A lone cysteine lay on a strand of the target, a DUF3081 domain-containing protein from Gammaproteobacteria, amid a patch of aromatic and aliphatic side chains bordered by a more polar stretch of helix. The binder was a 125-residue nanobody that met this patch mainly through CDR2. All structures and binding outcomes here came from prediction rather than experiment.

Target sequence: MALHKYLSIFNRVIEHGERRNDKYHSHGLTAWHDFEGYTCFIGYRELTMTIYFHNKYTYDTPDRQTLTEFETLIDQLTNDKAFHG

Starting binder: DVQLVESGGGLVQPGGSLRLSCAASGRITSDTVMGWFRQAPGKEREFVVAIFGVFRLGDAVSLEGRFTISRDNAKNTVYLQINSLRPEDTAVYYCASTDNEDLDESDSEDFYDYWGQGTLVTVSS

Structure prediction before any mutation:
């Protein structure tokens, strides 16, 4: 359930974002994945969210403010019809 | 209304490879999950693999990585590459799709709303 919004946004950034150095950029987010497609990454400032095979995930920052900003942006984009379509 | 048409099945030798296709028409979006199932003679239909965009949601562990899903968004088509075929891979292979957001259920038949008619793969020596 929770991962759908992140993966939907990830897929949109991969599909429509600006490519720089094998990463895709859109709306303050950076998206990339490993060559095999088993792991995908969403970057926001110093934060990297890593989503693994079988719906597991981690964050790499302890900074609560950056995490709060990231989740707020995710919620905004989830409800942004122009971003999704 | 979604229509799914599988193709590419046939008779193959053990150790061979086969690429199945599933052409989708109707309302398919980047938020549509696509999956493959198979049903061997006398067995229940079982999950093979699923994909959401470029992200693999999971595959059946018993397949030992011999099955690779890929998706061509320009053609609304998903593929199943089957390598190192064995007699136990003989089955009817079904494509399925859904816009259901509960991704943890992607290995369940009940997760999927639309199904193709299947394509038969027979592996014999």
């Amino acid at each position: 359930m929770a991962l759908h919004k992140y993966l939907s946004i990830f897929n949109r950034v991969i599909e429509h974002g600006e490519r720089r150095n094998d990463k895709y950029h859109s709306h303050g987010l950076t998206a990339w994945h490993d060559f095999e497609g088993y792991t995908c990454f969403i970057g926001y400032r110093e934060l990297t969210m890593t989503i693994y095979f079988h719906n597991k995930y981690t964050y790499d920052t302890p900074d609560r403010q950056t995490l709060t900003e990231f989740e707020t942006l995710i919620d905004q984009l989830t409800n942004d019809k122009a971003f999704h379509g | 209304d979604v229509q799914l048409v599988e193709s590419g099945g046939g008779l193959v030798q053990p150790g061979g490879s086969l690429r199945l296709s599933c052409a989708a028409s109707g309302r398919i979006t980047s938020d549509t999950v696509m999956g493959w199932f198979r049903q061997a003679p006398g067995k229940e239909r079982e999950f093979v693999v699923a994909i959401f965009g470029v992200f693999r949601l999971g595959d059946a562990v018993s397949l030992e990585g011999r099955f690779t899903i890929s998706r061509d968004n320009a053609k609304n088509t998903v593929y199943l590459q089957i390598n190192s075929l064995r007699p136990e891979d003989t089955a009817v292979y079904y494509c399925a799709s859904t816009d259901n957001e509960d991704l943890d259920e992607s290995d369940s038949e009940d997760f999927y709303d639309y199904w193709g008619q299947g394509t038969l793969v027979t592996v014999s020596s």

Residues are numbered sequentially along each chain, without an antibody scheme. Each edit was made on the incumbent, the best design up to that point.

## Design 1: L57E

L57E put a carboxylate in place of a CDR2 leucine that only grazed target L7, F53, H54 and N55. This form of the binder was predicted to grip the target far less tightly. No reliable pose emerged, so I could only suspect that a charge was costly beside the target's leucine and phenylalanine.

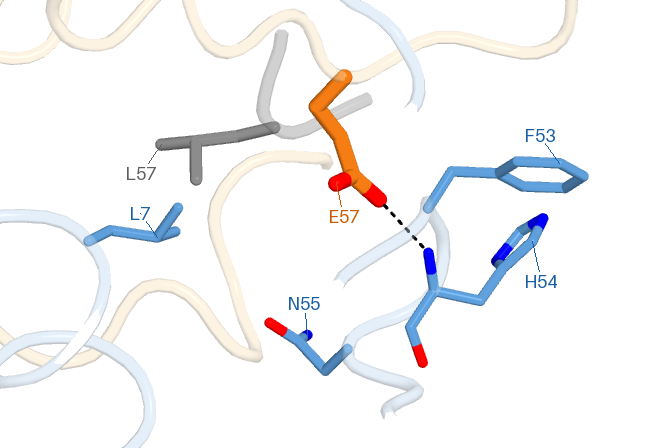
L57E is shown with the old side chain in gray, the new one in orange, and target L7, F53, H54 and N55 in blue. Each close-up shows one of several predicted models, with close polar atoms joined by dashes; the discussion ignores those that don't recur across predictions.

## Design 2: R56V

Binder R56 lay against target Y38 and F53. The CDR2 edit R56V strengthened predicted binding and gave a new incumbent. The valine packed against target G37 and Y38, and its backbone hydrogen-bonded to that of G37. Binder V54, L57 and A60 also settled against target H33, F53 and Y38, respectively. A short, branched side chain probably let the whole loop seat more closely.

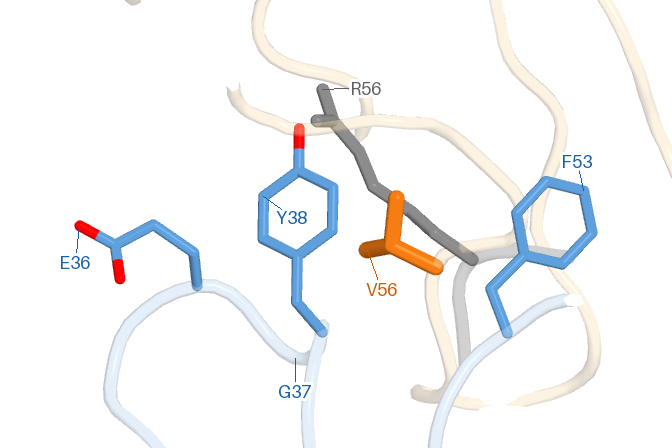
R56V is shown with target E36, G37, Y38 and F53.

## Design 3: V54A

V54A trimmed a CDR2 valine that touched target F10, I14 and H33 and hydrogen-bonded through its backbone to N11. The prediction was that binding would improve if this edit were made, and it was carried forward. Alanine kept the F10 contact and the backbone bond, while binder D104 traded its hydrogen bond to target N55 for bonding and packing with H54. Valine may have been a little bulky where the backbone came so close.

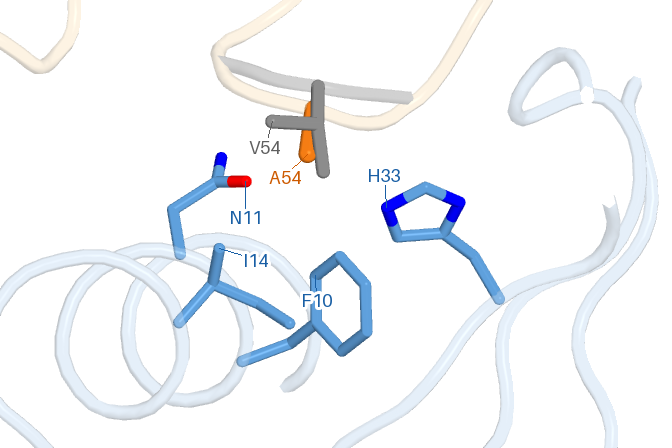
V54A is shown with target F10, N11, I14 and H33.

## Design 4: S30I

S30I enlarged a CDR1 serine that scarcely reached target R12 and E15. In a word, predicted binding was better, and the edit joined R56V and V54A in the incumbent. Isoleucine lay along target N11, R12 and E15, and binder framework residue L63 gained contact with target Y38. Even polar helix residues have hydrocarbon stems, and the isoleucine probably profited from covering them.

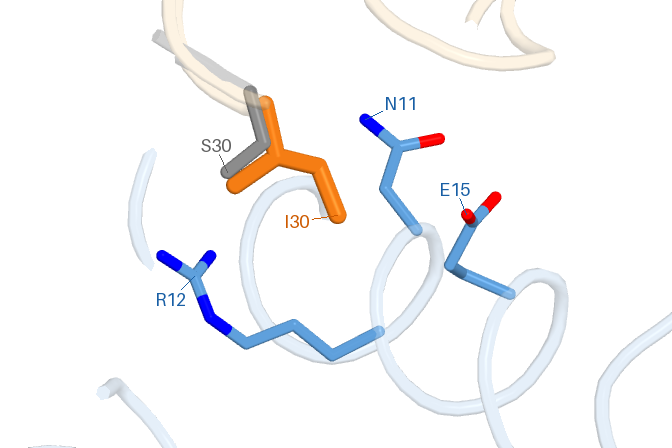
S30I is shown with target N11, R12 and E15.

## Design 5: D31N

D31N neutralized a CDR1 aspartate that, in the incumbent, hydrogen-bonded to target S8 and formed a salt bridge with R12. The asparagine form was computed to hold the target less tightly. It kept the S8 bond but lost the bridge. Since the two side chains are nearly the same shape, the missing charge was the likely cause.

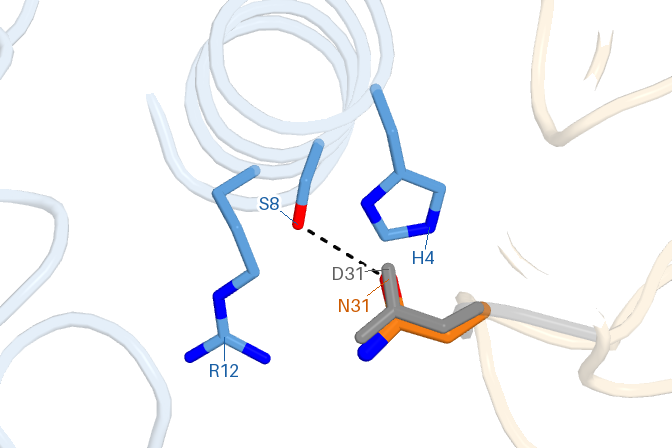
D31N is shown with target H4, S8 and R12.

## Design 6: D31L

D31L replaced the same partner of target S8 and R12 with a hydrophobe. This CDR1 edit greatly weakened predicted binding, and the binder could not be placed with confidence. Leucine's side chain can make neither polar interaction, and it may also have crowded that part of the helix.

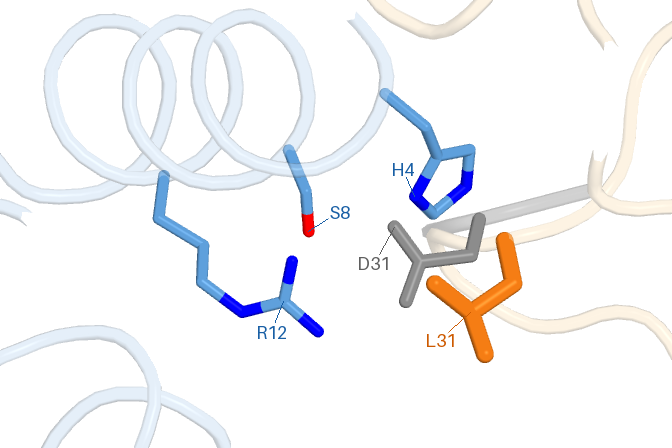
D31L is laid onto the earlier design's pose beside target H4, S8 and R12.

## Design 7: V56K

V56K put a long, positive side chain where valine had nestled against target G37 and Y38. With this edit, binding would be expected to suffer. Lysine kept those contacts and the backbone bond to G37, and even added a hydrogen bond to the backbone of target E36. However, binder L57 came off target F53, and binder A60 and L63 left target Y38, which binder F55 now touched. Those losses probably outweighed the gains.

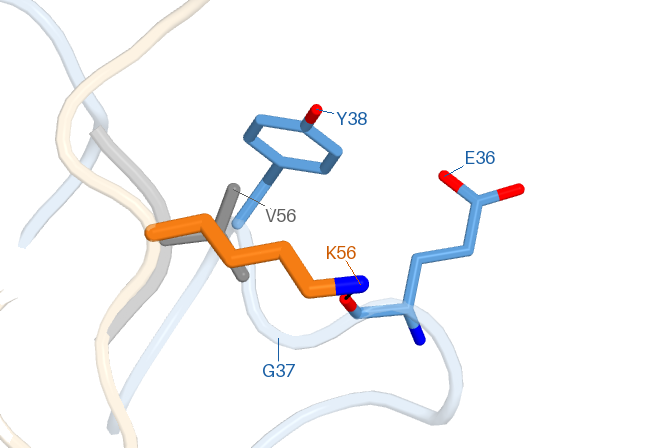
V56K is shown with target E36, G37 and Y38.

## Design 8: D31E

D31E lengthened the binder's acidic partner for target S8 and R12 by one methylene. My one-word summary of the prediction was worse. Glutamate kept both interactions and added a hydrogen bond to target H4, but binder N73 lost its bond to target E15. Charge alone was apparently not enough, and the extra length may have shifted the binder against the helix.

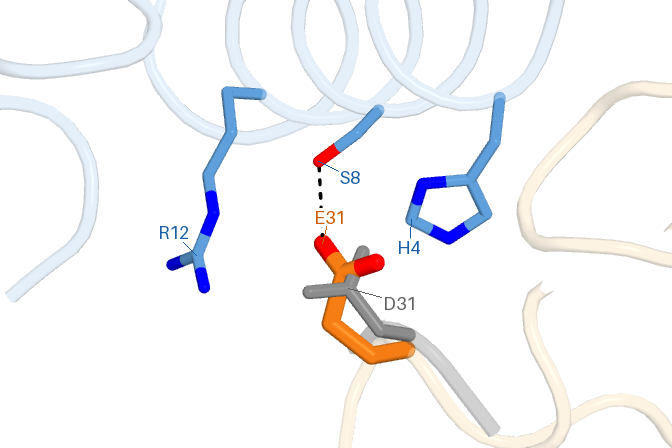
D31E is shown with target H4, S8 and R12.

## Design 9: D31G

D31G removed the side chain that engaged target S8 and R12. The glycine form had a looser predicted grip. Position 31 no longer made any lasting contact with the target, which probably explained the cost.

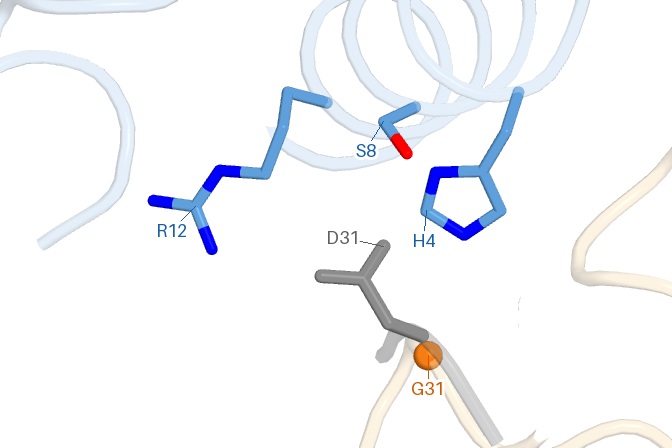
D31G is shown with target H4, S8 and R12.

## Design 10: S106W

Binder S106 only brushed target F53. The CDR3 edit S106W weakened modelled binding. Tryptophan lay against target H54 and hydrogen-bonded to N55, and binder L57 and L103 gained backbone bonds to those two residues, respectively. Yet, as with V56K, binder L57, A60 and L63 lost their packing on target F53 and Y38. The new contacts seemed a poor trade for covering those rings.

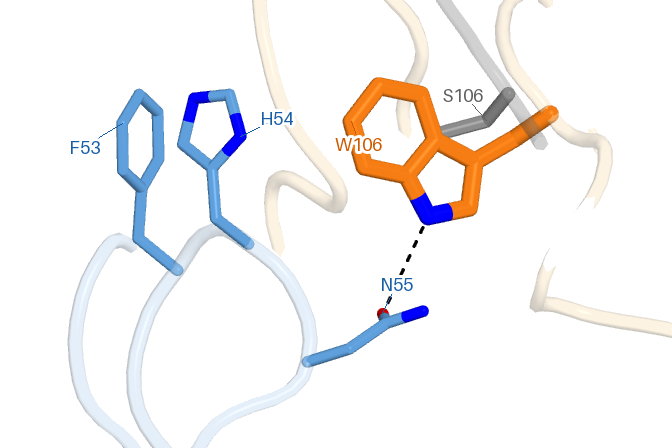
S106W is shown with target F53, H54 and N55.

## Design 11: G58R

G58R added a long, charged side chain to a CDR2 glycine at the fringe of target Y38 and F53. Were this edit made, binding would be predicted to weaken. Arginine found only glancing contact with target F53, H54 and N55. Binder D59 picked up target Y38 and F53, but binder L57, A60 and L63 again lost their packing, suggesting that the loop had rearranged to make room.

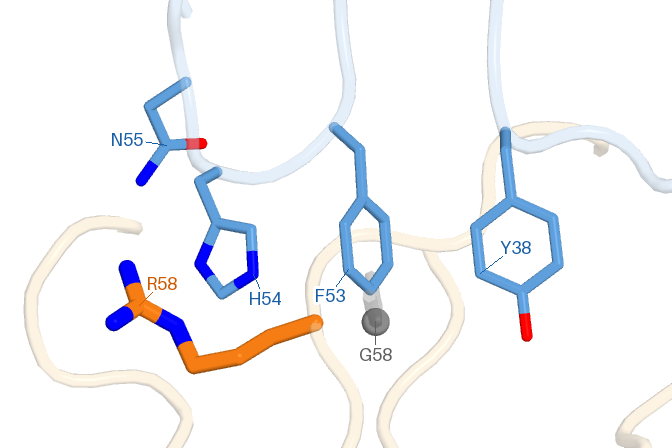
G58R is shown with target Y38, F53, H54 and N55.

## Design 12: D31W

D31W set a bulky indole where aspartate had paired with target S8 and R12. Put briefly, the computed outcome was far worse. There was no trustworthy pose to inspect. Both leucine and tryptophan cost more than glycine, so I inferred that hydrophobic bulk did harm beyond removing the polar bonds.

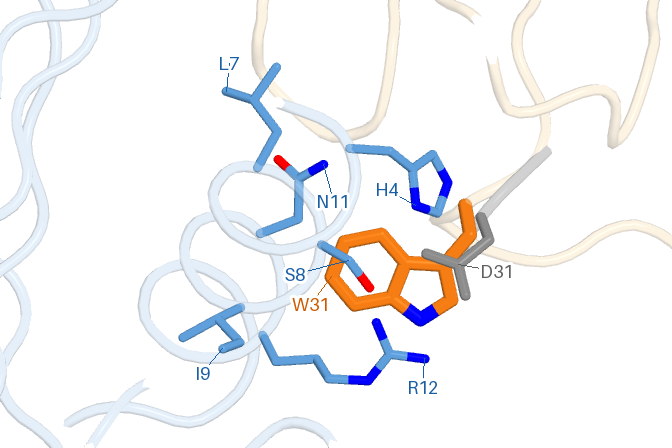
D31W is laid onto the earlier design's pose among target H4, L7, S8, I9, N11 and R12.

## Design 13: L103P

L103P replaced a CDR3 leucine that rested on target H4. The proline form was predicted to grip about as tightly, and the incumbent stayed. Proline hardly reached the target, and binder F52 and L63 lost some packing, but binder D102 took up target H4, D104 made a backbone bond to target H54, and D107 met target F53. CDR3 seemed able to compensate.

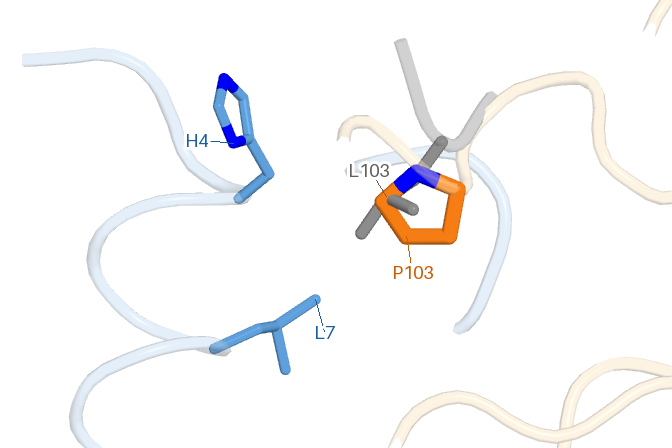
L103P is shown with target H4 and L7.

## Design 14: G58Y

G58Y placed an aromatic ring on the glycine that skirted target Y38 and F53. This CDR2 edit reduced predicted binding. Tyrosine packed against target H54, and binder L57 made a backbone bond there, but the L57, A60 and L63 contacts with target F53 and Y38 disappeared. Two quite different side chains had now caused the same loss, so glycine's small size or backbone freedom probably mattered.

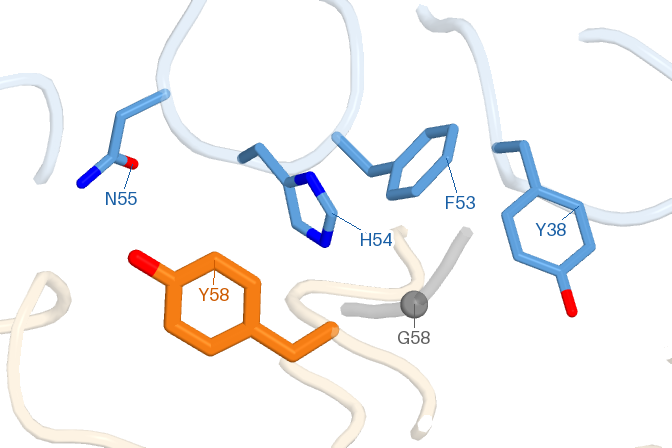
G58Y is shown with target Y38, F53, H54 and N55.

## Design 15: L57I

L57I exchanged the leucine lying on target F53 for its isomer. If this edit were made, binding would be expected to stay much the same, and it was not carried forward. Isoleucine covered the same ring. Taken with L57E, this suggested that hydrophobic character counted for more than exact branching.

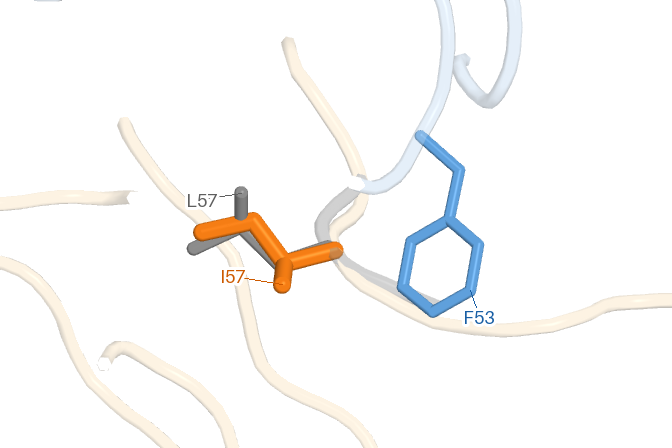
L57I is shown with target F53.

## Design 16: F55Q

F55Q substituted a polar amide for the CDR2 ring lodged among target L7, C40, I51 and Y52. Summing up this prediction took two words: much worse. Glutamine still reached L7 and C40 but lost I51 and Y52, and a new hydrogen bond from binder D104 to target N55 did not compensate. The hollow around the cysteine probably needed a broad, nonpolar side chain.

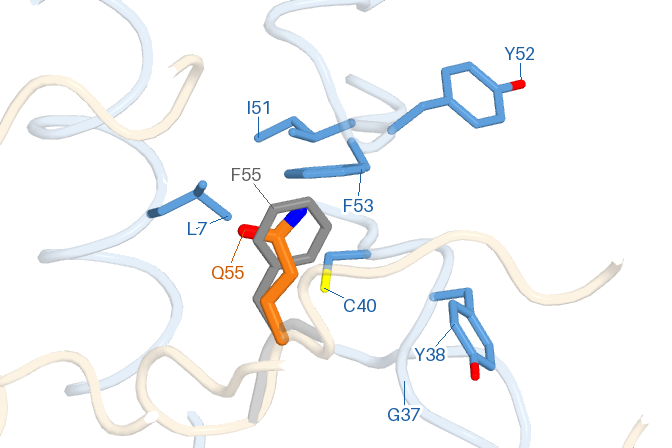
F55Q is shown with target L7, Y38, C40, I51 and Y52 and their neighbours.

## The final design and its interface

The best design was design 4, carrying S30I, V54A and R56V. It was predicted to bind far better than the starting nanobody, with a confidently modelled interface.

Final binder: DVQLVESGGGLVQPGGSLRLSCAASGRITIDTVMGWFRQAPGKEREFVVAIFGAFVLGDAVSLEGRFTISRDNAKNTVYLQINSLRPEDTAVYYCASTDNEDLDESDSEDFYDYWGQGTLVTVSS

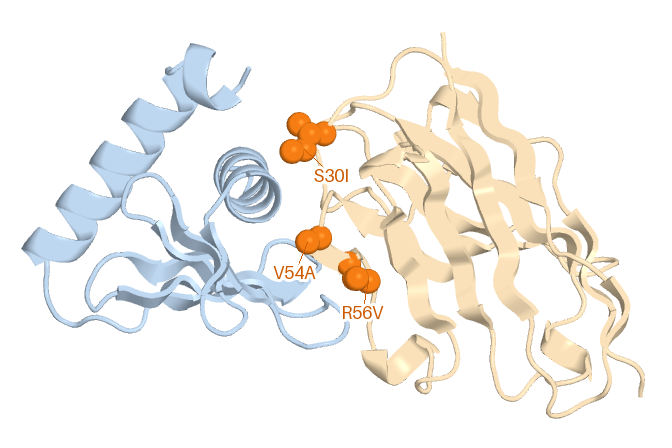
The final complex is shown with the target in pale blue, the binder in pale orange, and the side chains changed by S30I, V54A and R56V as orange spheres.

The predictions favored a closely seated CDR2, with an aromatic F55 against the target's cysteine patch, a small A54, a compact V56, an aliphatic residue at 57 and glycine at 58. Backbone hydrogen bonds tied binder F52 and A54 to target N11, and binder V56 to target G37. Binder L57 covered target F53, while framework A60 and L63 covered target Y38.

Along the target helix, they favored a hydrophobic I30 in the binder and, right beside it, a short acidic D31 to meet target S8 and R12. CDR3 position 103 appeared more forgiving. The things to avoid were a polar amide at 55, a negative charge at 57, long basic side chains at 56, and any of the tested replacements at 31, especially large hydrophobes. Bulk at 58 or 106 was also disfavored, as it brought new contacts at the expense of existing packing on target Y38 and F53.